# Designing a nanobody against a Burkholderiales STAS domain-containing protein

The target is a STAS domain-containing protein from a Burkholderiales bacterium.

Target sequence: MVRNGATISIVGAITIDNVSGLIETGRAKLDPGVREIDLRGLNEVDSSAIGLLLEWQRSAQARHGVCLRFTNLPENLRSLATLYDVLELIPAS

Starting nanobody, numbered sequentially along the chain: QVQLQESGGGLVQPGGSLRLSCAASGTIRPPFFLGWYRQAPGKERELVASIFLDGRALYAESVEGRFTISRDNVKNTLYLQMNSLKPEDTAMYYCRDFIRGSWGQGTQVTVSS

Here is the predicted structure of the unmutated complex.
């Protein structure tokens, strides 16, 4: 995870193999100054990523009262969020 | 709304086994993305095991090889088979829905001789 101002960029993968570590990393790294998660650098995702993004959003709101924006959301995750009627919890803007 | 109810906790000796159940009801949509957390006295809730939308399972390192998570999408039920229990497994165990963020009420597991 790479921090630039209010943006954290994720590079590489979000899959079942690393998602629990990313939950812990997000808890540590997503301080009140973070407003945006940029997903442009992802080259591999599976369905576990939808749970991660939702957990990060819930944590940001509960701990800091902020709503994260998720830019460059992969289409398969957008489809899952739409199917479960939670796309508004992963806003792009 | 999703409602989650855990059961199957209890008192057991070290080396024993328990099977926890989490019944899900309400507006839950299969495939379910559910998991188990636990909270020991004075500690934060920690992830124990989760089963993902595609059916793959993830375990905390401290329980891998001893615990097995499973789900029944027909009965809307999540299970945790807990073998070779240790005193450090003593905690309140909670079921969580990762899509909606819902929690159950919890079921107590106590491992003591």

Every structure and effect described here comes from a computed prediction of the interface, not from a measurement.

## Candidate 1

Problem: What happens when the starting nanobody receives F32L and F33W in CDR1?

Solution: Predicted affinity rises sharply, and this candidate becomes the incumbent, the design on which further mutations are made. The starting nanobody cannot be placed reliably on the target. Now L32 rests against the target's S47, L80 and Y84, while W33 meets its V19 and G51. Both side chains plausibly bury nonpolar surface, though their separate contributions are unknown.

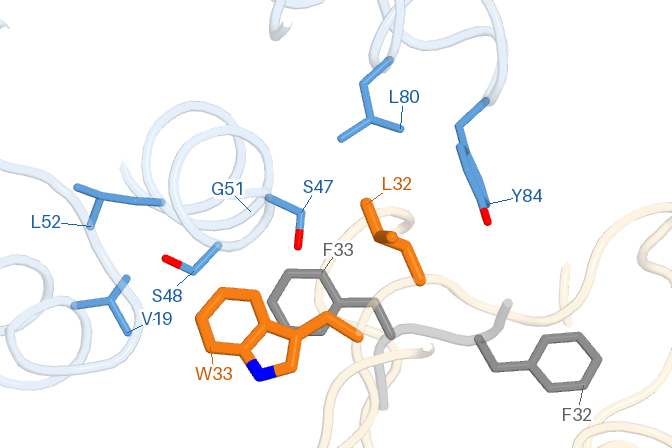
F32L and F33W near the target's V19, G51, L80 and Y84, with old side chains gray, new ones orange and target residues blue. In every panel, a dashed line is a polar contact in that particular model; some don't hold up in repeat predictions, and the text doesn't count them.

## Candidate 2

Problem: How does W33F in CDR1 fare together with F52L in CDR2?

Solution: The candidate ranks far lower and is dropped. In the incumbent, W33 lies against the target's V19 and G51, and F52 against its I16 and S48. Both replacements are smaller but still hydrophobic. With no dependable binding mode to inspect, contacts cannot explain the fall.

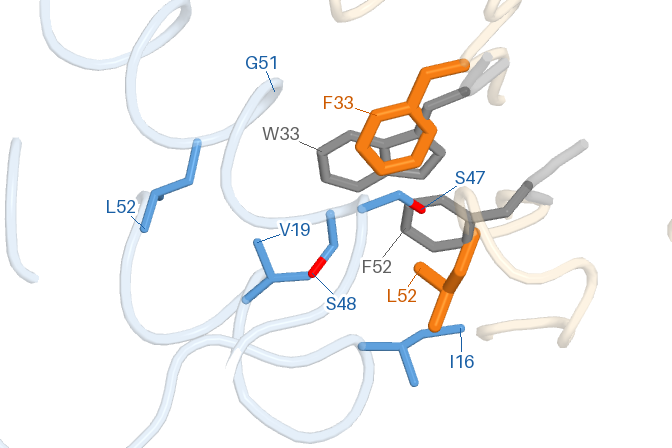
W33F and F52L, overlaid on the incumbent's pose, near the target's I16, V19, S48 and G51.

## Candidate 3

Problem: What follows from R56N in CDR2 and I99V in CDR3?

Solution: Predicted affinity falls steeply, so the incumbent stays. N56 lacks the arginine's salt bridge to the target's D46 and its contact with I16. V99 keeps a backbone hydrogen bond to the target's R58 and still touches V86, but no longer reaches I50 or L54.

The nanobody also shifts. Its R29 and P30 lose their hold on the target's L83 and Y84 region, its F52 gains the target's S47, and its E44 approaches the similarly charged target E24. Lost hydrophobic reach at 99 may contribute, but the pair does not isolate it.

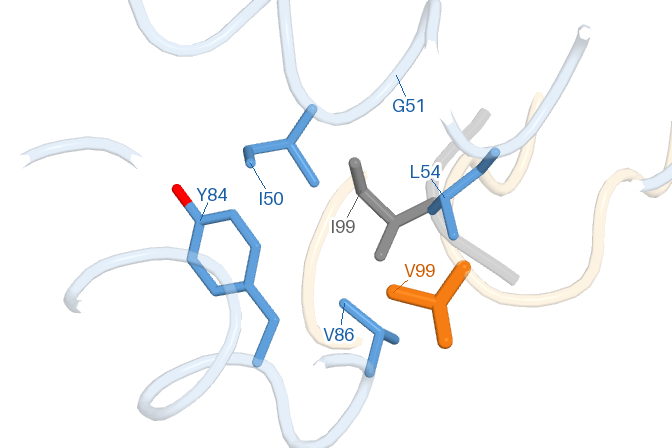
I99V beside the target's I50, L54 and V86.

## Candidate 4

Problem: Where does the combination of W33N in CDR1 and R56Y in CDR2 rank?

Solution: It ranks far below the incumbent and is discarded. No reliable pose emerges. Asparagine replaces the large ring next to the target's V19 and G51 with a small polar group, and tyrosine cannot form a salt bridge with the target's D46. Either change could matter.

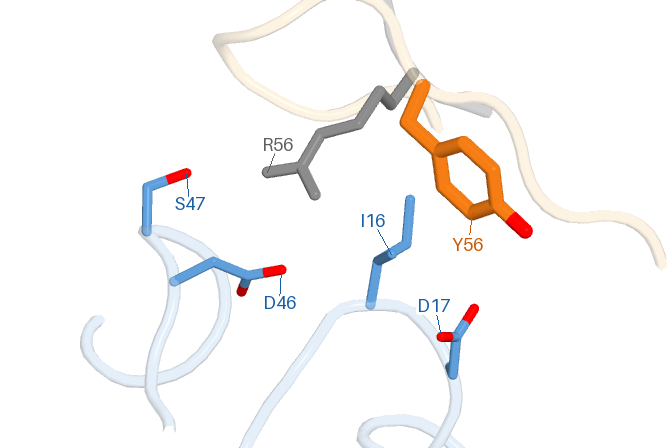
R56Y, overlaid on the incumbent's pose, near the target's I16 and D46.

## Candidate 5

Problem: What is the effect of F52W in CDR2 with I99P in CDR3?

Solution: A large fall in predicted affinity rules the pair out. The model finds no settled placement, so any reason is an inference. Tryptophan needs more room than F52 occupies beside the target's I16 and S48. Proline restricts the backbone where I99 hydrogen bonds to the target's R58, and offers less reach toward I50, L54 and V86.

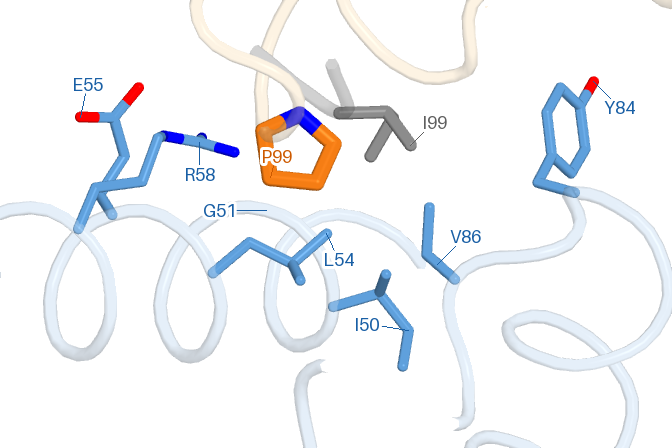
I99P, overlaid on the incumbent's pose, among the target's I50, L54, R58 and V86.

## Candidate 6

Problem: How do I28T in CDR1 and F52L in CDR2 compare with the incumbent?

Solution: The candidate ranks higher, and both mutations are carried forward. L52 retains the phenylalanine's contacts with the target's I16 and S48 and adds D46. Meanwhile the binder's R56 leaves the target's I16, and its R100 leaves V86. Leucine may fit this spot more comfortably. Position 28 has no consistent target contact before or after, but an indirect effect on the loop remains possible.

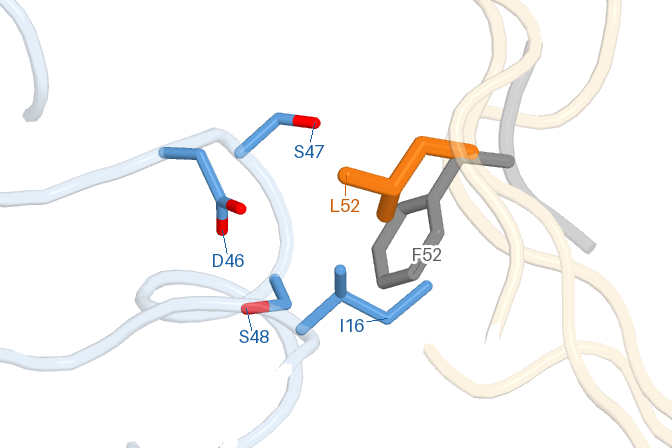
F52L next to the target's I16, D46 and S48.

## Candidate 7

Problem: What does L53Y in CDR2 do by itself?

Solution: Predicted affinity falls, and leucine is retained. L53 only grazes the target's Y84, while Y53 makes no lasting contact at all. The larger ring gains nothing, though the loss of so slight a contact hardly explains the result.

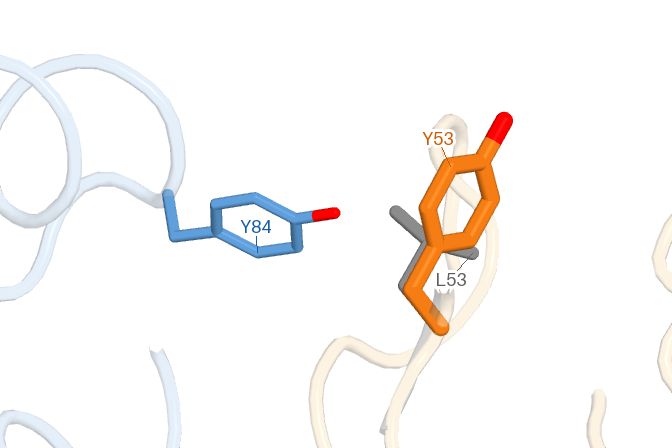
L53Y and the target's Y84.

## Candidate 8

Problem: How does the design respond to L32F in CDR1 and S50N in CDR2?

Solution: It ranks much lower, leaving the incumbent in place. F32 keeps the target's S47, L80 and Y84 and also reaches its I50. The binder's N50 presses on the target's I16, which serine only brushes. However, the binder's I99 loses the target's I50. The phenyl ring may compete with I99 for that space, although S50N could also be responsible.

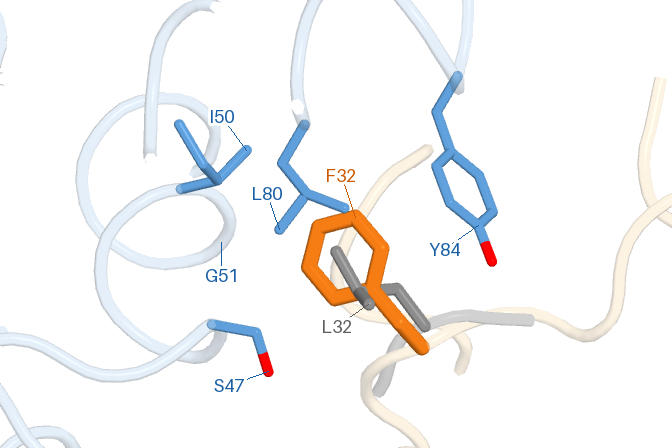
L32F among the target's S47, I50, L80 and Y84.

## Candidate 9

Problem: What comes of I99W alone in CDR3?

Solution: Predicted affinity falls a long way, and I99 stays. W99 preserves the contacts with the target's I50, L54 and V86 and the backbone bond to R58. It adds S47, G51, L80 and Y84, including a hydrogen bond to the S47 backbone. More contact need not mean a better fit: the indole extends onto surface already used by the binder's L32, and may crowd it.

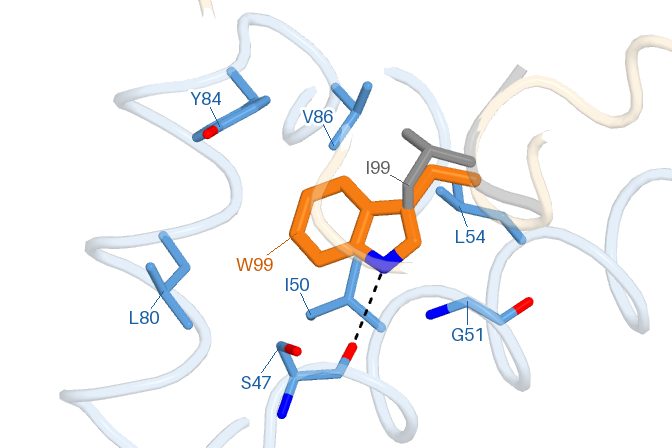
I99W with the target's S47, I50, L54, L80, Y84 and V86.

## Candidate 10

Problem: What does W33F in CDR1 do in the current incumbent?

Solution: The candidate ranks higher and takes over. W33 touches the target's V19, S48 and G51, whereas F33 trades G51 for I16. The smaller ring may settle better on this largely nonpolar patch.

This design differs from candidate 2 only by I28T, yet their predictions are far apart. Position 28 therefore matters in this setting, for a reason its contacts do not reveal.

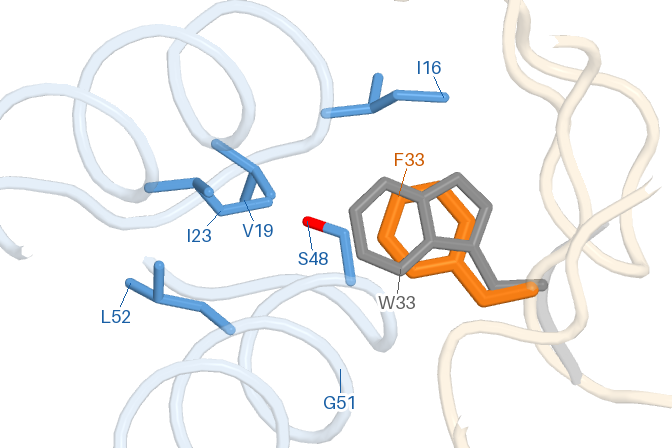
W33F beside the target's I16, V19, S48 and G51.

## Candidate 11

Problem: What happens with R56A in CDR2 and R96G in CDR3?

Solution: The pair ranks far lower and is set aside. Its position on the target becomes uncertain. The mutations remove two salt bridges, from R56 to the target's D46 and from R96 to its E55. Relieving R96's proximity to the positive target R58 evidently does not compensate. Glycine may also loosen the base of CDR3.

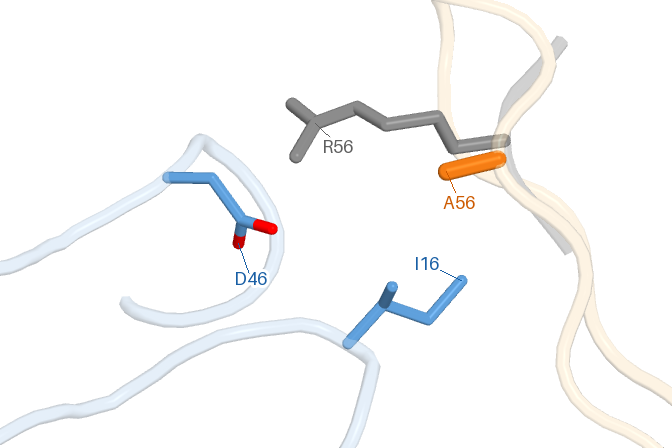
R56A, overlaid on the incumbent's pose, near the target's I16 and D46.

## Candidate 12

Problem: How do R29G in CDR1 and L52E in CDR2 affect the prediction?

Solution: Predicted affinity falls heavily, and neither is kept. R29 lies along the target's L83 and Y84, whereas glycine merely skims Y84. E52 still touches the target's I16 and D46 and gains a hydrogen bond to S47, but it loses S48 and puts a negative charge beside D46. Elsewhere, the binder's R56 gains the target's I16, its L58 loses that residue, and its F98 gains I23. Lost packing and charge repulsion are both plausible causes.

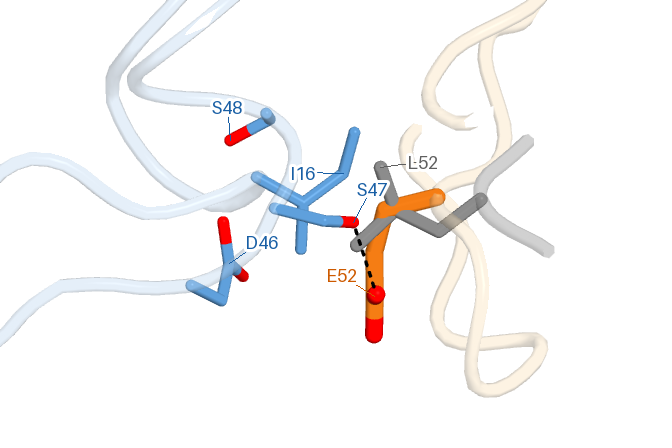
L52E next to the target's I16, D46, S47 and S48.

## Candidate 13

Problem: What results from R56F in CDR2 with F98K in CDR3?

Solution: The incumbent holds, as this candidate ranks far lower. The model cannot place it with confidence. Phenylalanine removes the charge that pairs with the target's D46. Lysine introduces a positive charge where F98 makes a backbone hydrogen bond to the target's R58, so repulsion is possible.

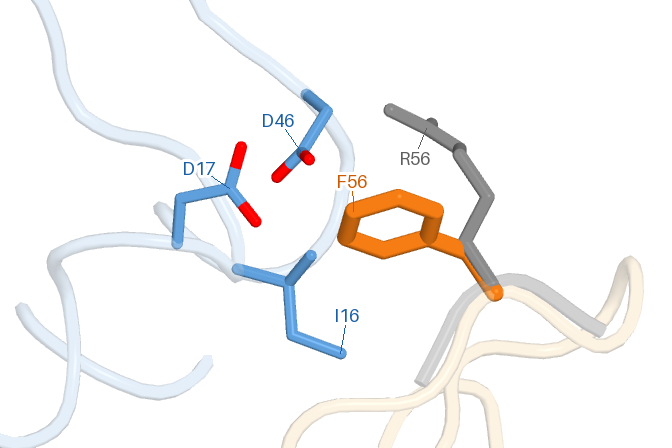
R56F, overlaid on the incumbent's pose, near the target's I16, D17 and D46.

## Candidate 14

Problem: What does R56N in CDR2 do without a second mutation?

Solution: Predicted affinity is essentially unchanged, and the incumbent keeps R56. Asparagine loses the salt bridge and only brushes the target's I16 and D46. That bridge thus appears dispensable here, perhaps because water screens it. Suspicion in candidates 3, 4, 11 and 13 shifts toward the accompanying mutations, although the backgrounds or replacements differ.

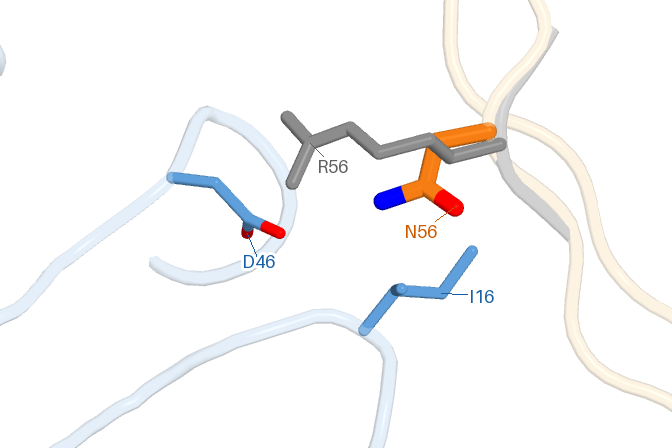
R56N beside the target's I16 and D46.

## Candidate 15

Problem: How does I99L in CDR3 compare?

Solution: It ranks about level with the incumbent and is not adopted. Leucine keeps the target's I50 and L54 and the backbone bond to R58, while exchanging V86 for Y84. Taken with the valine, proline and tryptophan candidates, this suggests that the site prefers a medium-sized aliphatic side chain, with some freedom in branching.

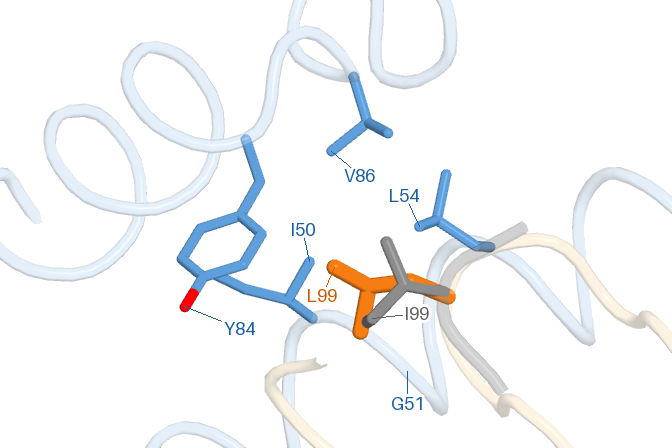
I99L among the target's I50, L54, Y84 and V86.

## Candidate 16

Problem: What is the effect of G101A in CDR3?

Solution: The ranking hardly moves, so glycine remains. The added methyl group turns a glancing touch on the target's R58 into a firmer contact. There seems to be room for it, but little to gain.

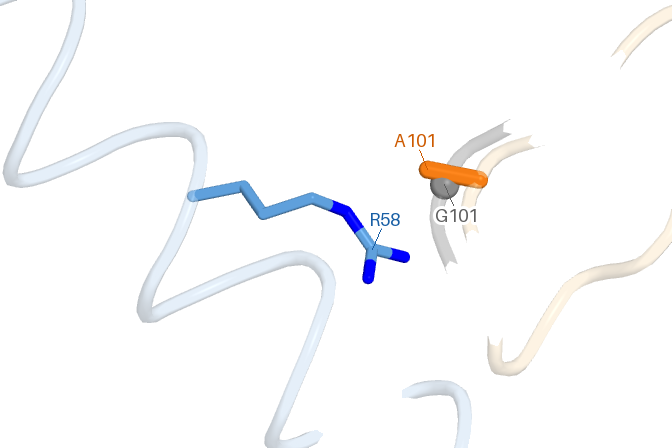
G101A and the target's R58.

## Candidate 17

Problem: Where do R29Y in CDR1 and G101I in CDR3 leave the design?

Solution: Predicted affinity falls sharply, and the candidate is rejected. It has no trustworthy pose. A rigid tyrosine may not follow the target's L83 and Y84 as the flexible arginine does. A branched isoleucine may be too bulky near the target's R58, even though alanine fits. The pair cannot distinguish these explanations.

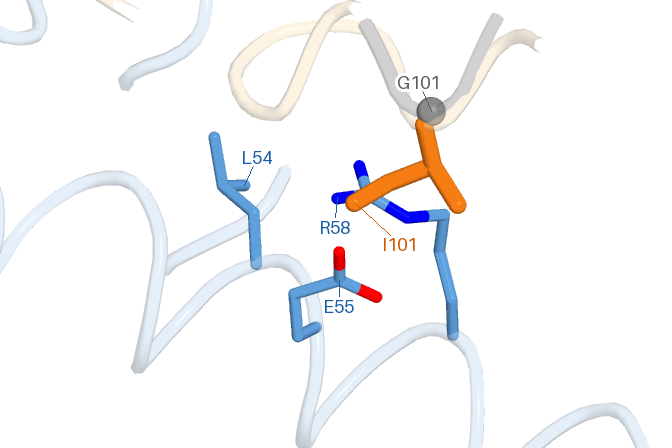
G101I, overlaid on the incumbent's pose, near the target's L54, E55 and R58.

## Candidate 18

Problem: What does P30A in CDR1 change?

Solution: Predicted affinity holds steady, and P30 is retained. Both residues make a backbone hydrogen bond to the target's Y84. Because the bond uses the binder's main chain, it apparently does not need the proline ring.

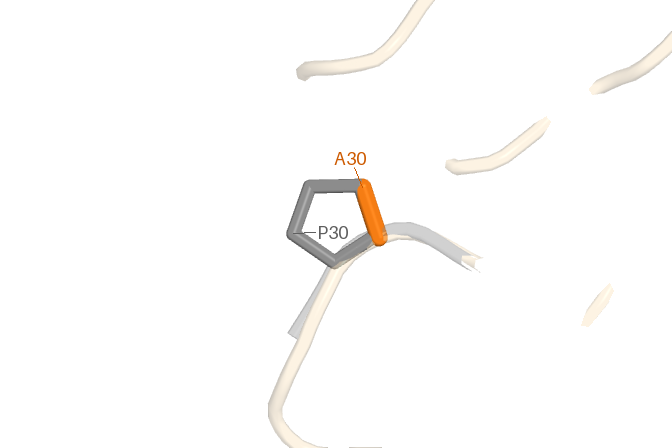
P30A, with no target residue close enough to be drawn.

## Candidate 19

Problem: How does L58D in CDR2 fare?

Solution: It ranks higher and becomes the incumbent. The binder's L58 touches the target's I16 and D17. D58 keeps I16 but sits near the like charge of D17, so its own contacts do not explain the gain. Three contacts appear elsewhere: binder F33 with target G51, binder framework L47 with target S20, and binder F98 with target I23. A subtle reseating of the nanobody may outweigh the repulsion.

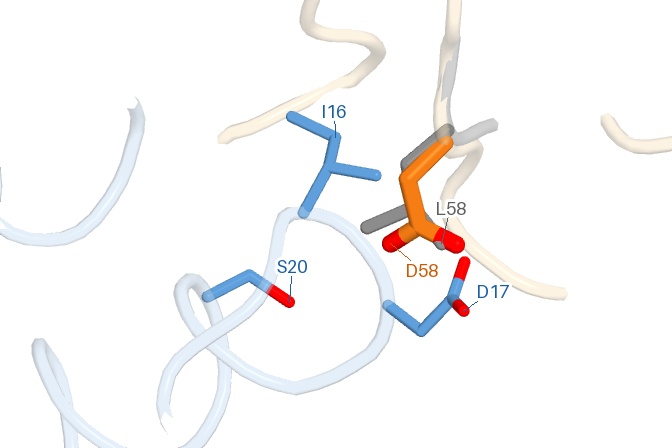
L58D near the target's I16, D17 and S20.

## What the predictions favor

Candidate 19 is the best design overall, ranking far above the start with a confidently predicted interface. It carries I28T, F32L, F52L and L58D, with position 33 back at phenylalanine.

Final sequence: QVQLQESGGGLVQPGGSLRLSCAASGTTRPPLFLGWYRQAPGKERELVASILLDGRADYAESVEGRFTISRDNVKNTLYLQMNSLKPEDTAMYYCRDFIRGSWGQGTQVTVSS

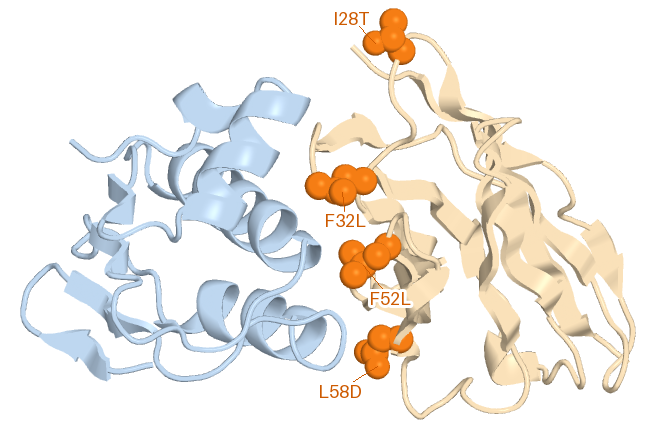
The whole final complex, with the target pale blue, the binder pale orange and side chains that differ from the start as orange spheres.

The predictions favor hydrophobic side chains of moderate size at the center of the interface. The binder's L32 covers the target's S47, L80 and Y84, and isoleucine or leucine at 99 covers its I50 and L54. Alongside, the binder's F33 and L52 share the target's I16 and S48, with F33 extending to V19 and G51.

Around this center, the binder's R29 packs against the target's L83 and Y84, and R96 pairs with its E55. F98 contacts the target's I23 and E55. These three are reasonable to preserve, though each is tested only in double mutations. Hydrogen bonds involving the backbone link binder positions 98 and 99 to the target's R58, position 29 to its L83, and positions 30 and 100 to its Y84. T28 and D58 are favored for reasons their own contacts do not show, while binder positions 30, 56 and 101 tolerate alanine, asparagine and alanine respectively.

The clearest changes to avoid are tryptophan at 99 and tyrosine at 53. Paired mutations also caution against phenylalanine at 32, a small polar residue at 33, an acid or tryptophan at 52, valine or proline at 99, and bulk at 101. For this target, the predictions reward side chains that fit together more than side chains that simply touch more.